# A minibinder interface on an archaeal arginine–tRNA ligase

An arginine stands out at the edge of this site, offering a positive charge beside a largely hydrophobic stretch of helices. It belongs to the target, arginine–tRNA ligase from Thermoprotei, whose sequence here may represent a single domain. Every structure and binding outcome below came from computation rather than experiment.

Target sequence: MRGRSVLRRAREAGLEPRLDCLHRLGGEEKPLVLMTGRFPDVVAKAADELRPDLVASYLNFLAQEFNKYYDSVRIILEDEELACARLAVVKAVATVLRNGLGLLGIVPPEKM

Starting binder sequence: MDEEDRELLRKVRRFRRSRRRRLRERRRSKSRSPSGSSSADDLKDRFFEALDPDFDFVLDLIEAYFEKEADD

A model of the two together, with the target as the first chain:
């Protein structure tokens, strides 16, 4: 996955996700942050309605938004604070994708 | 920060409180079967209990992101 790959490469370059650098973000990340933050409501709704397909659809949309972001910005770059802030967003997206796929693995097949 | 952003932040904060409560209750109950509840309630509890510890980073990111916007 592109998110795990860039996190690995950043670590090899001595960069890590950092939450104390978010002031360096210029706004390019906001759509992705908003989408990421909707995950708990999507999970609750999917469970309440017994519709695990809502989680799968959400994850597909989140992955599409992440790919657009990844193609439009540089993440490993000379400005270390900006790089570390962008890596924090990448880590959050990767974490939601991993957890979301994990949830789909515990749903009985007949409900999918 | 517009009203949609504030609503998202409120929901994230509510979720964090609920998650902390669930984790405390899970620790106390240790391996106890949940009481008989509806199929939807059982699935919701299993979903939220399946979120790993790294999920706290997601919540931290959301809150930190909008705290910086509020300061602008």
């Amino acid at each position: 996955m592109r998110g795990r790959s860039v996190l690995r490469r950043a670590r090899e370059a001595g960069l890590e996700p950092r939450l104390d650098c978010l002031h360096r973000l210029g706004g390019e990340e906001k759509p992705l942050v908003l989408m990421t933050g909707r995950f708990p409501d999507v999970v609750a709704k999917a469970a309440d309605e017994l519709r695990p397909d809502l989680v799968a659809s959400y994850l597909n949309f989140l992955a599409q938004e992440f790919n657009k972001y990844y193609d439009s910005v540089r993440i490993i770059l000379e400005d270390e604070e900006l790089a570390c802030a962008r890596l924090a967003v990448v880590k959050a997206v990767a974490t939601v994708l991993r957890n979301g796929l994990g949830l789909l693995g515990i749903v009985p097949p007949e409900k999918m | 920060m517009d009203e949609e952003d504030r609503e998202l932040l409120r929901k994230v904060r509510r979720f964090r409180r609920s998650r902390r409560r669930r984790l405390r209750e899970r620790r106390r109950s240790k391996s106890r079967s949940p009481s008989g509840s509806s199929s939807a309630d059982d699935l919701k509890d299993r979903f939220f209990e399946a979120l790993d510890p790294d999920f706290d980073f997601v919540l931290d990111l959301i809150e930190a992101y909008f705290e910086k916007e509020a300061d602008d």

The 72-residue binder was modelled with three helices against the target. Helix 1 crossed target L34 to D41, helix 2 lay over target V43, A47 and L103, and helix 3 ran from that arginine, R98, towards target L22 and K30. Changes were carried forward only when a variant outranked the best design so far.

## The helix 2 margin and helix 3

With S18E and A50R, the binder was predicted to bind about as tightly as the starting design. Position 18, in helix 1, had no stable contact in either form. In helix 2, arginine lay against target G102, L103 and I106, a patch alanine had only skirted, but binder F48 lost target V43 and A44, perhaps offsetting the gain.

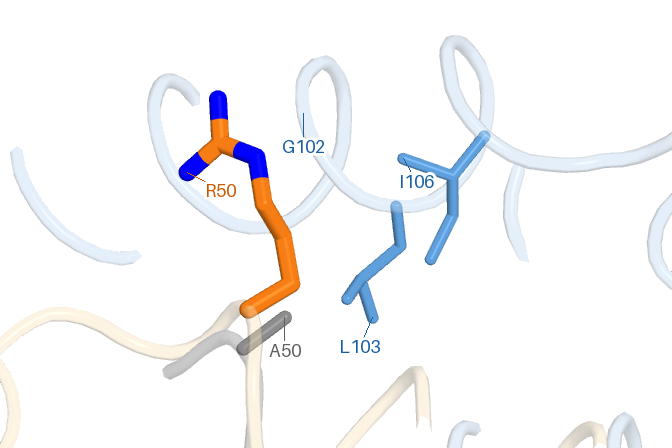
A50R beside target G102, L103 and I106, with the old side chain gray, the new one orange and target residues blue. Here and below, any dashes link polar atoms that lie close in one sampled model; the text goes by what most predictions agree on, which may be fewer bonds.

Comparing R46F and L61I with the starting design gave a worse prediction. Phenylalanine lost the arginine's marginal contact with target I106. In helix 3, isoleucine kept target L19, L22, A88 and V89 but lost A92, so branching near the backbone may have suited this hollow poorly.

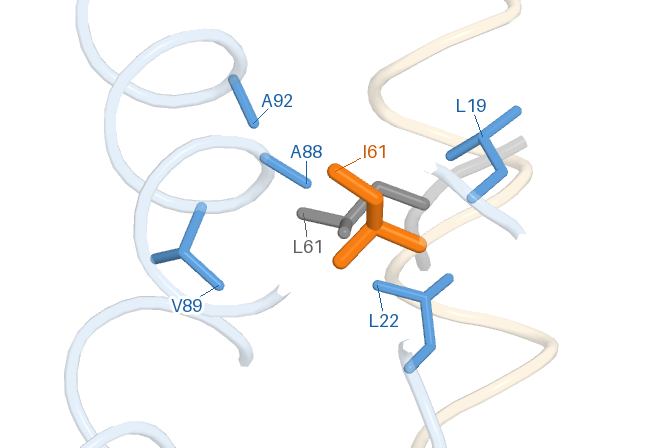
L61I among target L19, L22, A88, V89 and A92.

For D54E and K68A, the computed consequence was a gain in binding, and both were carried forward. At the start of helix 3, glutamate preserved the salt bridge to target R98. Near its end, alanine kept target L22 and added H23. Removing a lysine near target K30 may have eased repulsion, although neither change was tested alone.

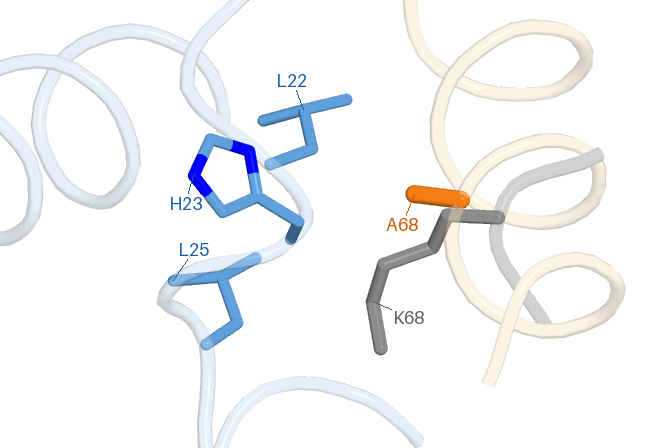
K68A beside target L22, H23 and L25.

Against this new best design, E54T and F55Y lost heavily on predicted binding. Threonine exchanged the salt bridge with target R98 for a hydrogen bond to N99. Tyrosine kept target F39, added P40 and V96, and hydrogen-bonded to the backbone of T36. The lost charge pairing, or the cost of burying a hydroxyl, may have outweighed these additions.

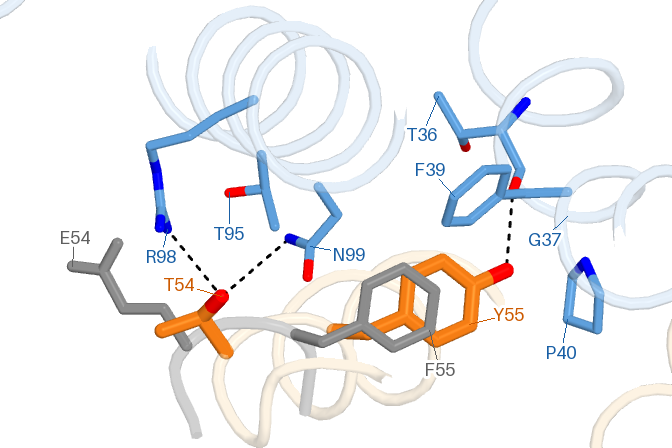
F55Y and E54T with target T36, F39, P40, R98 and N99.

## The hydrophobic patch under helix 2

F47Y and E69N seemed inconsequential for modelled binding. Tyrosine retained target V43, A47, L103 and I106, losing only V107. Near the end of helix 3, asparagine replaced a salt bridge to target K30 with a hydrogen bond to the backbone of L22, which may have compensated.

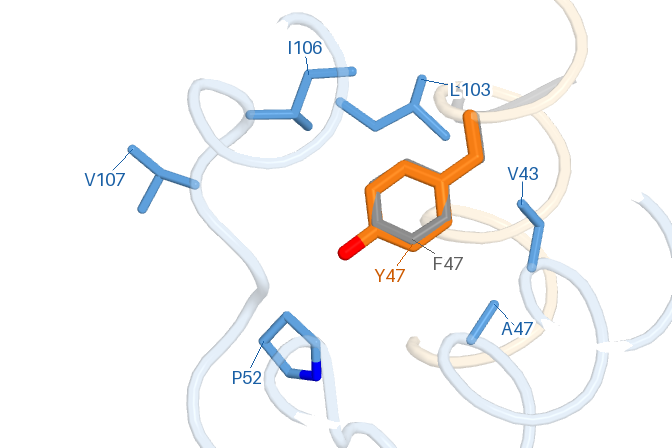
F47Y against target V43, A47, L103, I106 and V107.

The variant carrying F47M and L61F was likewise predicted to match the best design so far. Methionine covered the same target patch except I106, while phenylalanine kept the leucine's partners and added target V89. Both sites apparently accepted another large hydrophobic residue, unless opposing effects cancelled.

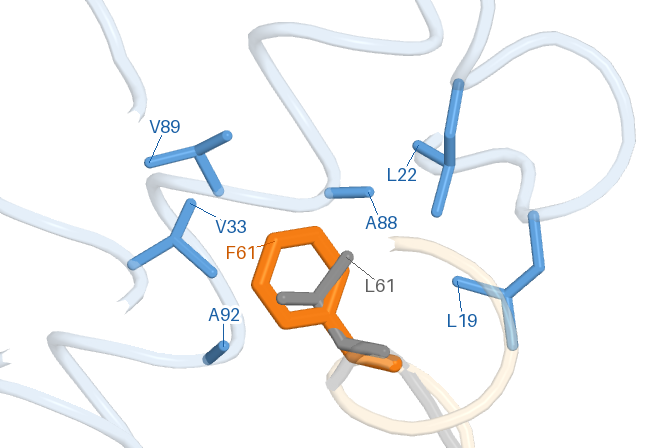
L61F among target L19, L22, V33, A88, V89 and A92.

With F47E and L51I, the binder was predicted to bind less tightly. Glutamate, a poor match for a hydrophobic patch, retained only target V43. In the following loop, isoleucine lost the leucine's hold on target F39, N99 and L103, and binder D52 lost its backbone hydrogen bond to target N99. Either change could explain the decline.

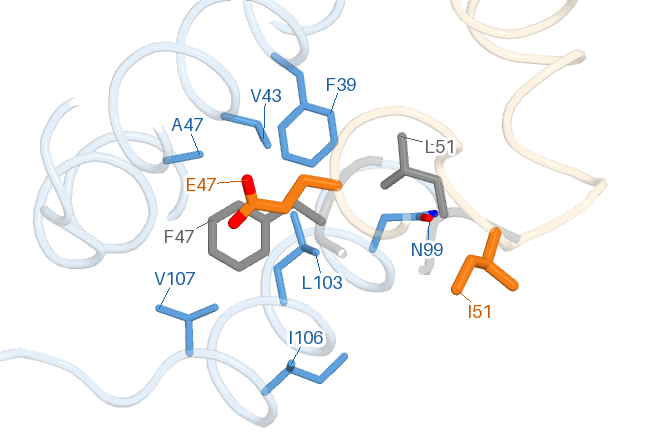
F47E and L51I with target F39, V43, A47, N99, L103 and I106.

## Helix 1 and its neighbours

The prediction for L8Y and R46L was worse than for the best design so far. In helix 1, tyrosine hydrogen-bonded to the target backbone around L34 and G37 but gave up the leucine's packing against R38. Leucine at 46 made no lasting contact, and binder F47 and L51 lost target I106 and L103, respectively. The bulky ring may have shifted the binder.

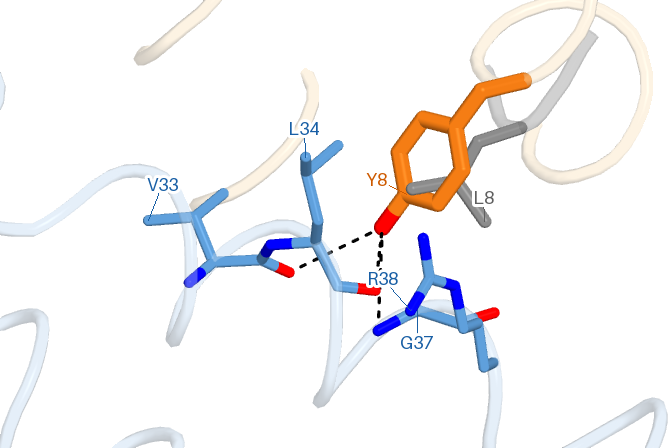
L8Y beside target V33, L34, G37 and R38.

D5L and F55L also brought a computed loss in binding. Leucine at 5 only grazed target L34, whereas aspartate had paired with target K30, and binder E69 lost its bridge to that lysine too. Leucine at 55 still met target F39, making the lost charge pairs the more visible explanation.

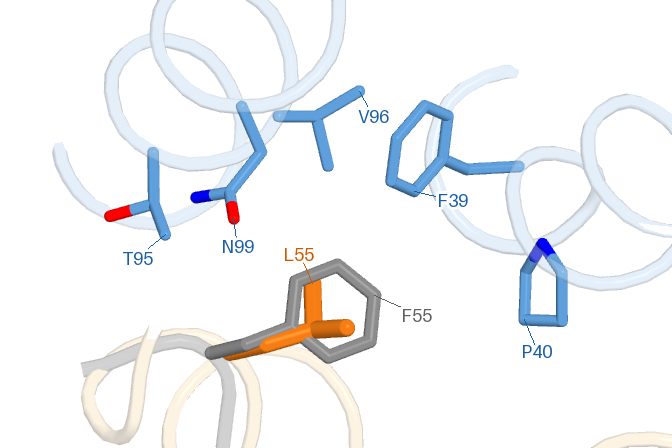
F55L near target F39, P40, T95, V96 and N99.

Against the best design so far, F15V and K44Y lost by a wide margin in the prediction. Valine still touched target P40, though with a smaller side chain. In helix 2, tyrosine rested on target A44 but gave up the lysine's contact with A47 and salt bridge to D48. Both changes plausibly contributed.

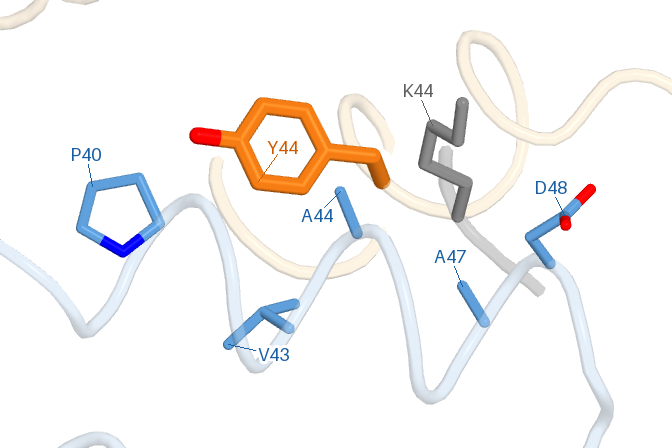
K44Y near target P40, V43, A44, A47 and D48.

## The ends and packing faces of the helices

A40S and D72Q seemed favorable to modelled binding, and both were carried forward. Serine, early in helix 2, lay against target D48 as alanine had, perhaps better suiting that polar neighbour. The terminal glutamine hydrogen-bonded to the backbone of target H23, where aspartate had made no stable contact, and binder F48 gained target P40. The credit could not be divided between the changes.

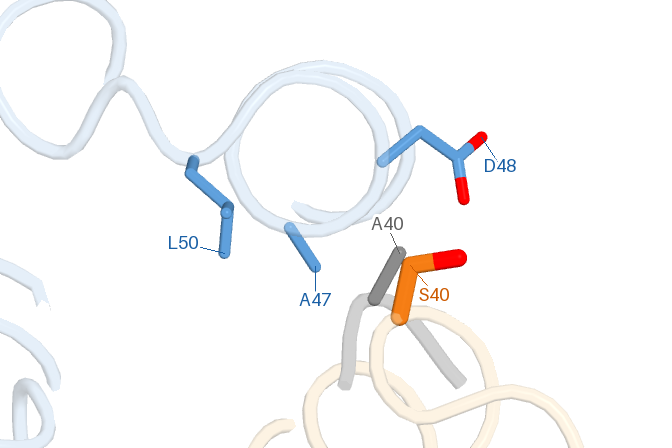
A40S beside target A47, D48 and L50.

The variant with L61F and I62L was a weaker predicted binder than this new best design. Phenylalanine again added target V89. Leucine settled on target G37, where isoleucine had brushed V33, T36 and G37, while binder F48 lost target P40 and V43. The earlier tie involving L61F cast suspicion on I62L, although the background and accompanying change differed.

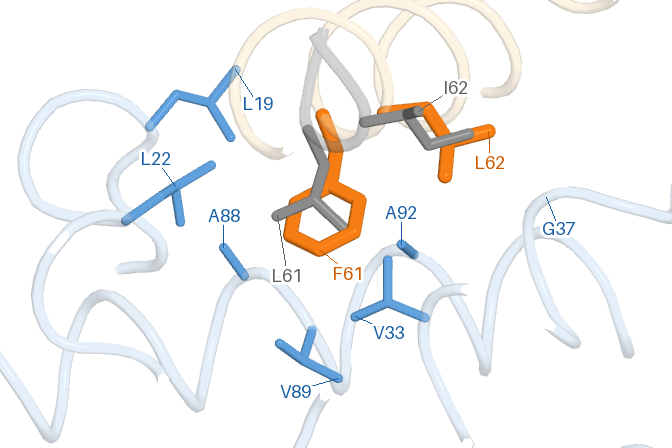
L61F and I62L with target L19, L22, V33, G37, V89 and A92.

With F15Q and D60S, the binder was predicted to bind far less tightly. Glutamine still met target P40, and position 60 in helix 3 remained marginal to target L19. Some helix 2 packing disappeared, but the contacts did not explain so large a fall. Both variants replacing F15 fared very poorly, suggesting that its ring mattered, perhaps for covering the proline or bracing the binder's helices.

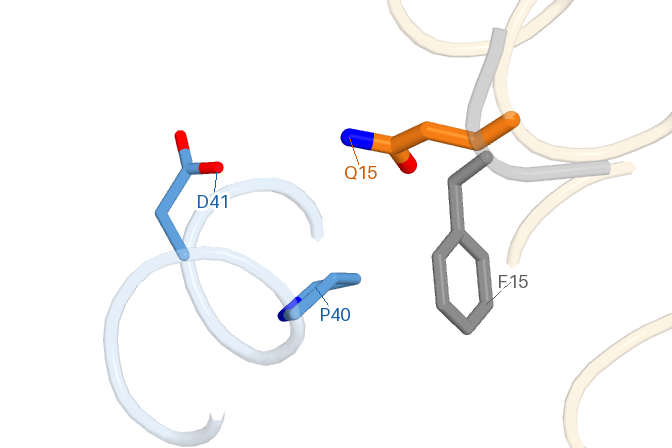
F15Q beside target P40 and D41.

For D5E and A50R, the computed result was worse. Glutamate preserved the salt bridge to target K30, and arginine again reached target G102, L103 and I106. Binder F48 lost target P40, V43 and A44, echoing the earlier A50R variant and suggesting that the long side chain unsettled helix 2.

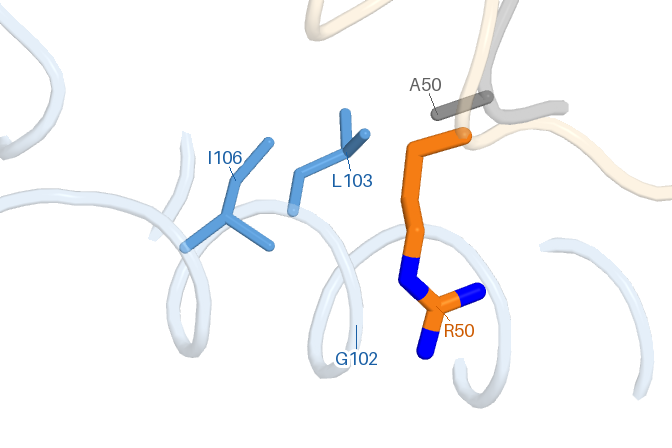
A50R against target G102, L103 and I106.

F47A and L61I likewise led to a loss in predicted binding. Alanine retained only target L103, leaving V43, A47 and I106 without the ring that had covered them. Isoleucine this time lost target V33. Reduced hydrophobic packing at either site was a plausible cause.

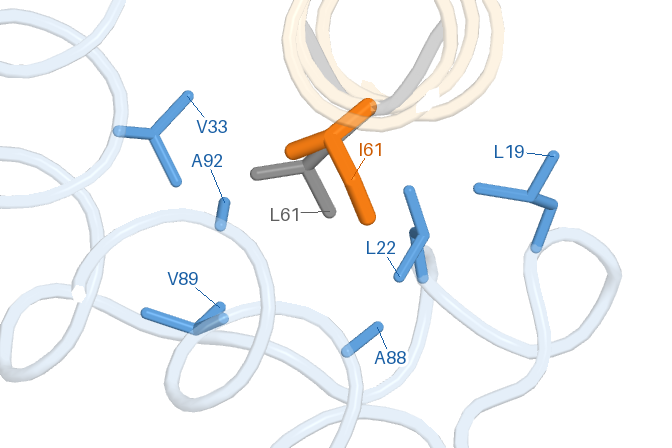
L61I among target L19, L22, V33, A88, V89 and A92.

## The loop beside target R98 and N99

Against the best design so far, F48Y and D52E lost on predicted binding. Tyrosine left target P40 and only grazed V43 and A44, suggesting a poor fit for the hydroxyl. Glutamate lost the aspartate's salt bridge to target R98 and its hydrogen bonds to N99.

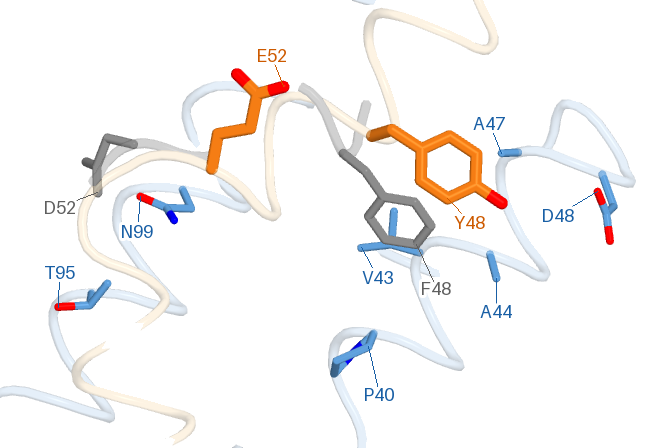
F48Y and D52E with target P40, V43, A44, T95 and N99.

R46F and D52E seemed to make little difference to modelled binding. Phenylalanine rested on target I106, which arginine had only brushed. Glutamate now kept the salt bridge to target R98 and the hydrogen bonds to N99. The longer acid could evidently fit, pointing to F48Y in the preceding loss, and R46F's presence in this tie pointed to L61I in their shared variant.

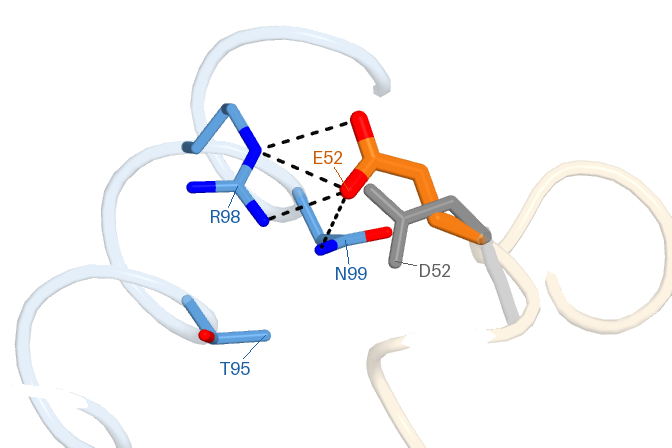
D52E beside target T95, R98 and N99.

## The resulting interface

The best design overall carried A40S, D54E, K68A and D72Q. It was predicted to bind better than the starting design, with a confidently modelled interface.

Final binder sequence: MDEEDRELLRKVRRFRRSRRRRLRERRRSKSRSPSGSSSSDDLKDRFFEALDPEFDFVLDLIEAYFEAEADQ

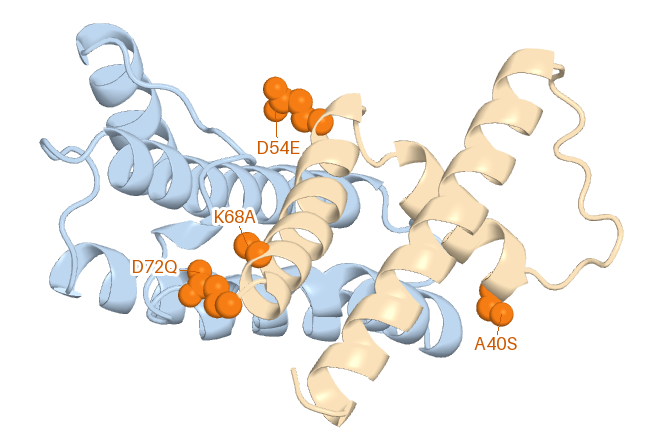
The final complex, with the target pale blue, the binder pale orange and side chains differing from the start as orange spheres.

Because changes came in pairs, preferences at single positions remain inferences. The predictions favored a hydrophobic centre: phenylalanine at binder 15 and 48 around target P40, phenylalanine at 55 and leucine at 51 against target F39, and a large, uncharged residue at 47 over target V43, A47 and L103. Leucine suited 8, and leucine or possibly phenylalanine suited 61. Binder F57, V58, Y65 and F66 extended this packing but were never varied.

Around that centre, the predictions favored complementary charges: acids at binder 52 and 54 for target R98, an acid at 5 for target K30, and lysine at 44 for target D48. At the margins, they favored serine at 40, alanine at 68 and glutamine at 72. They argued against replacing F15, making 47 small or acidic, placing isoleucine at 51 or 61, introducing tyrosine at 8, 44, 48 or 55, and giving up the salt bridges at 5, 44 or 54.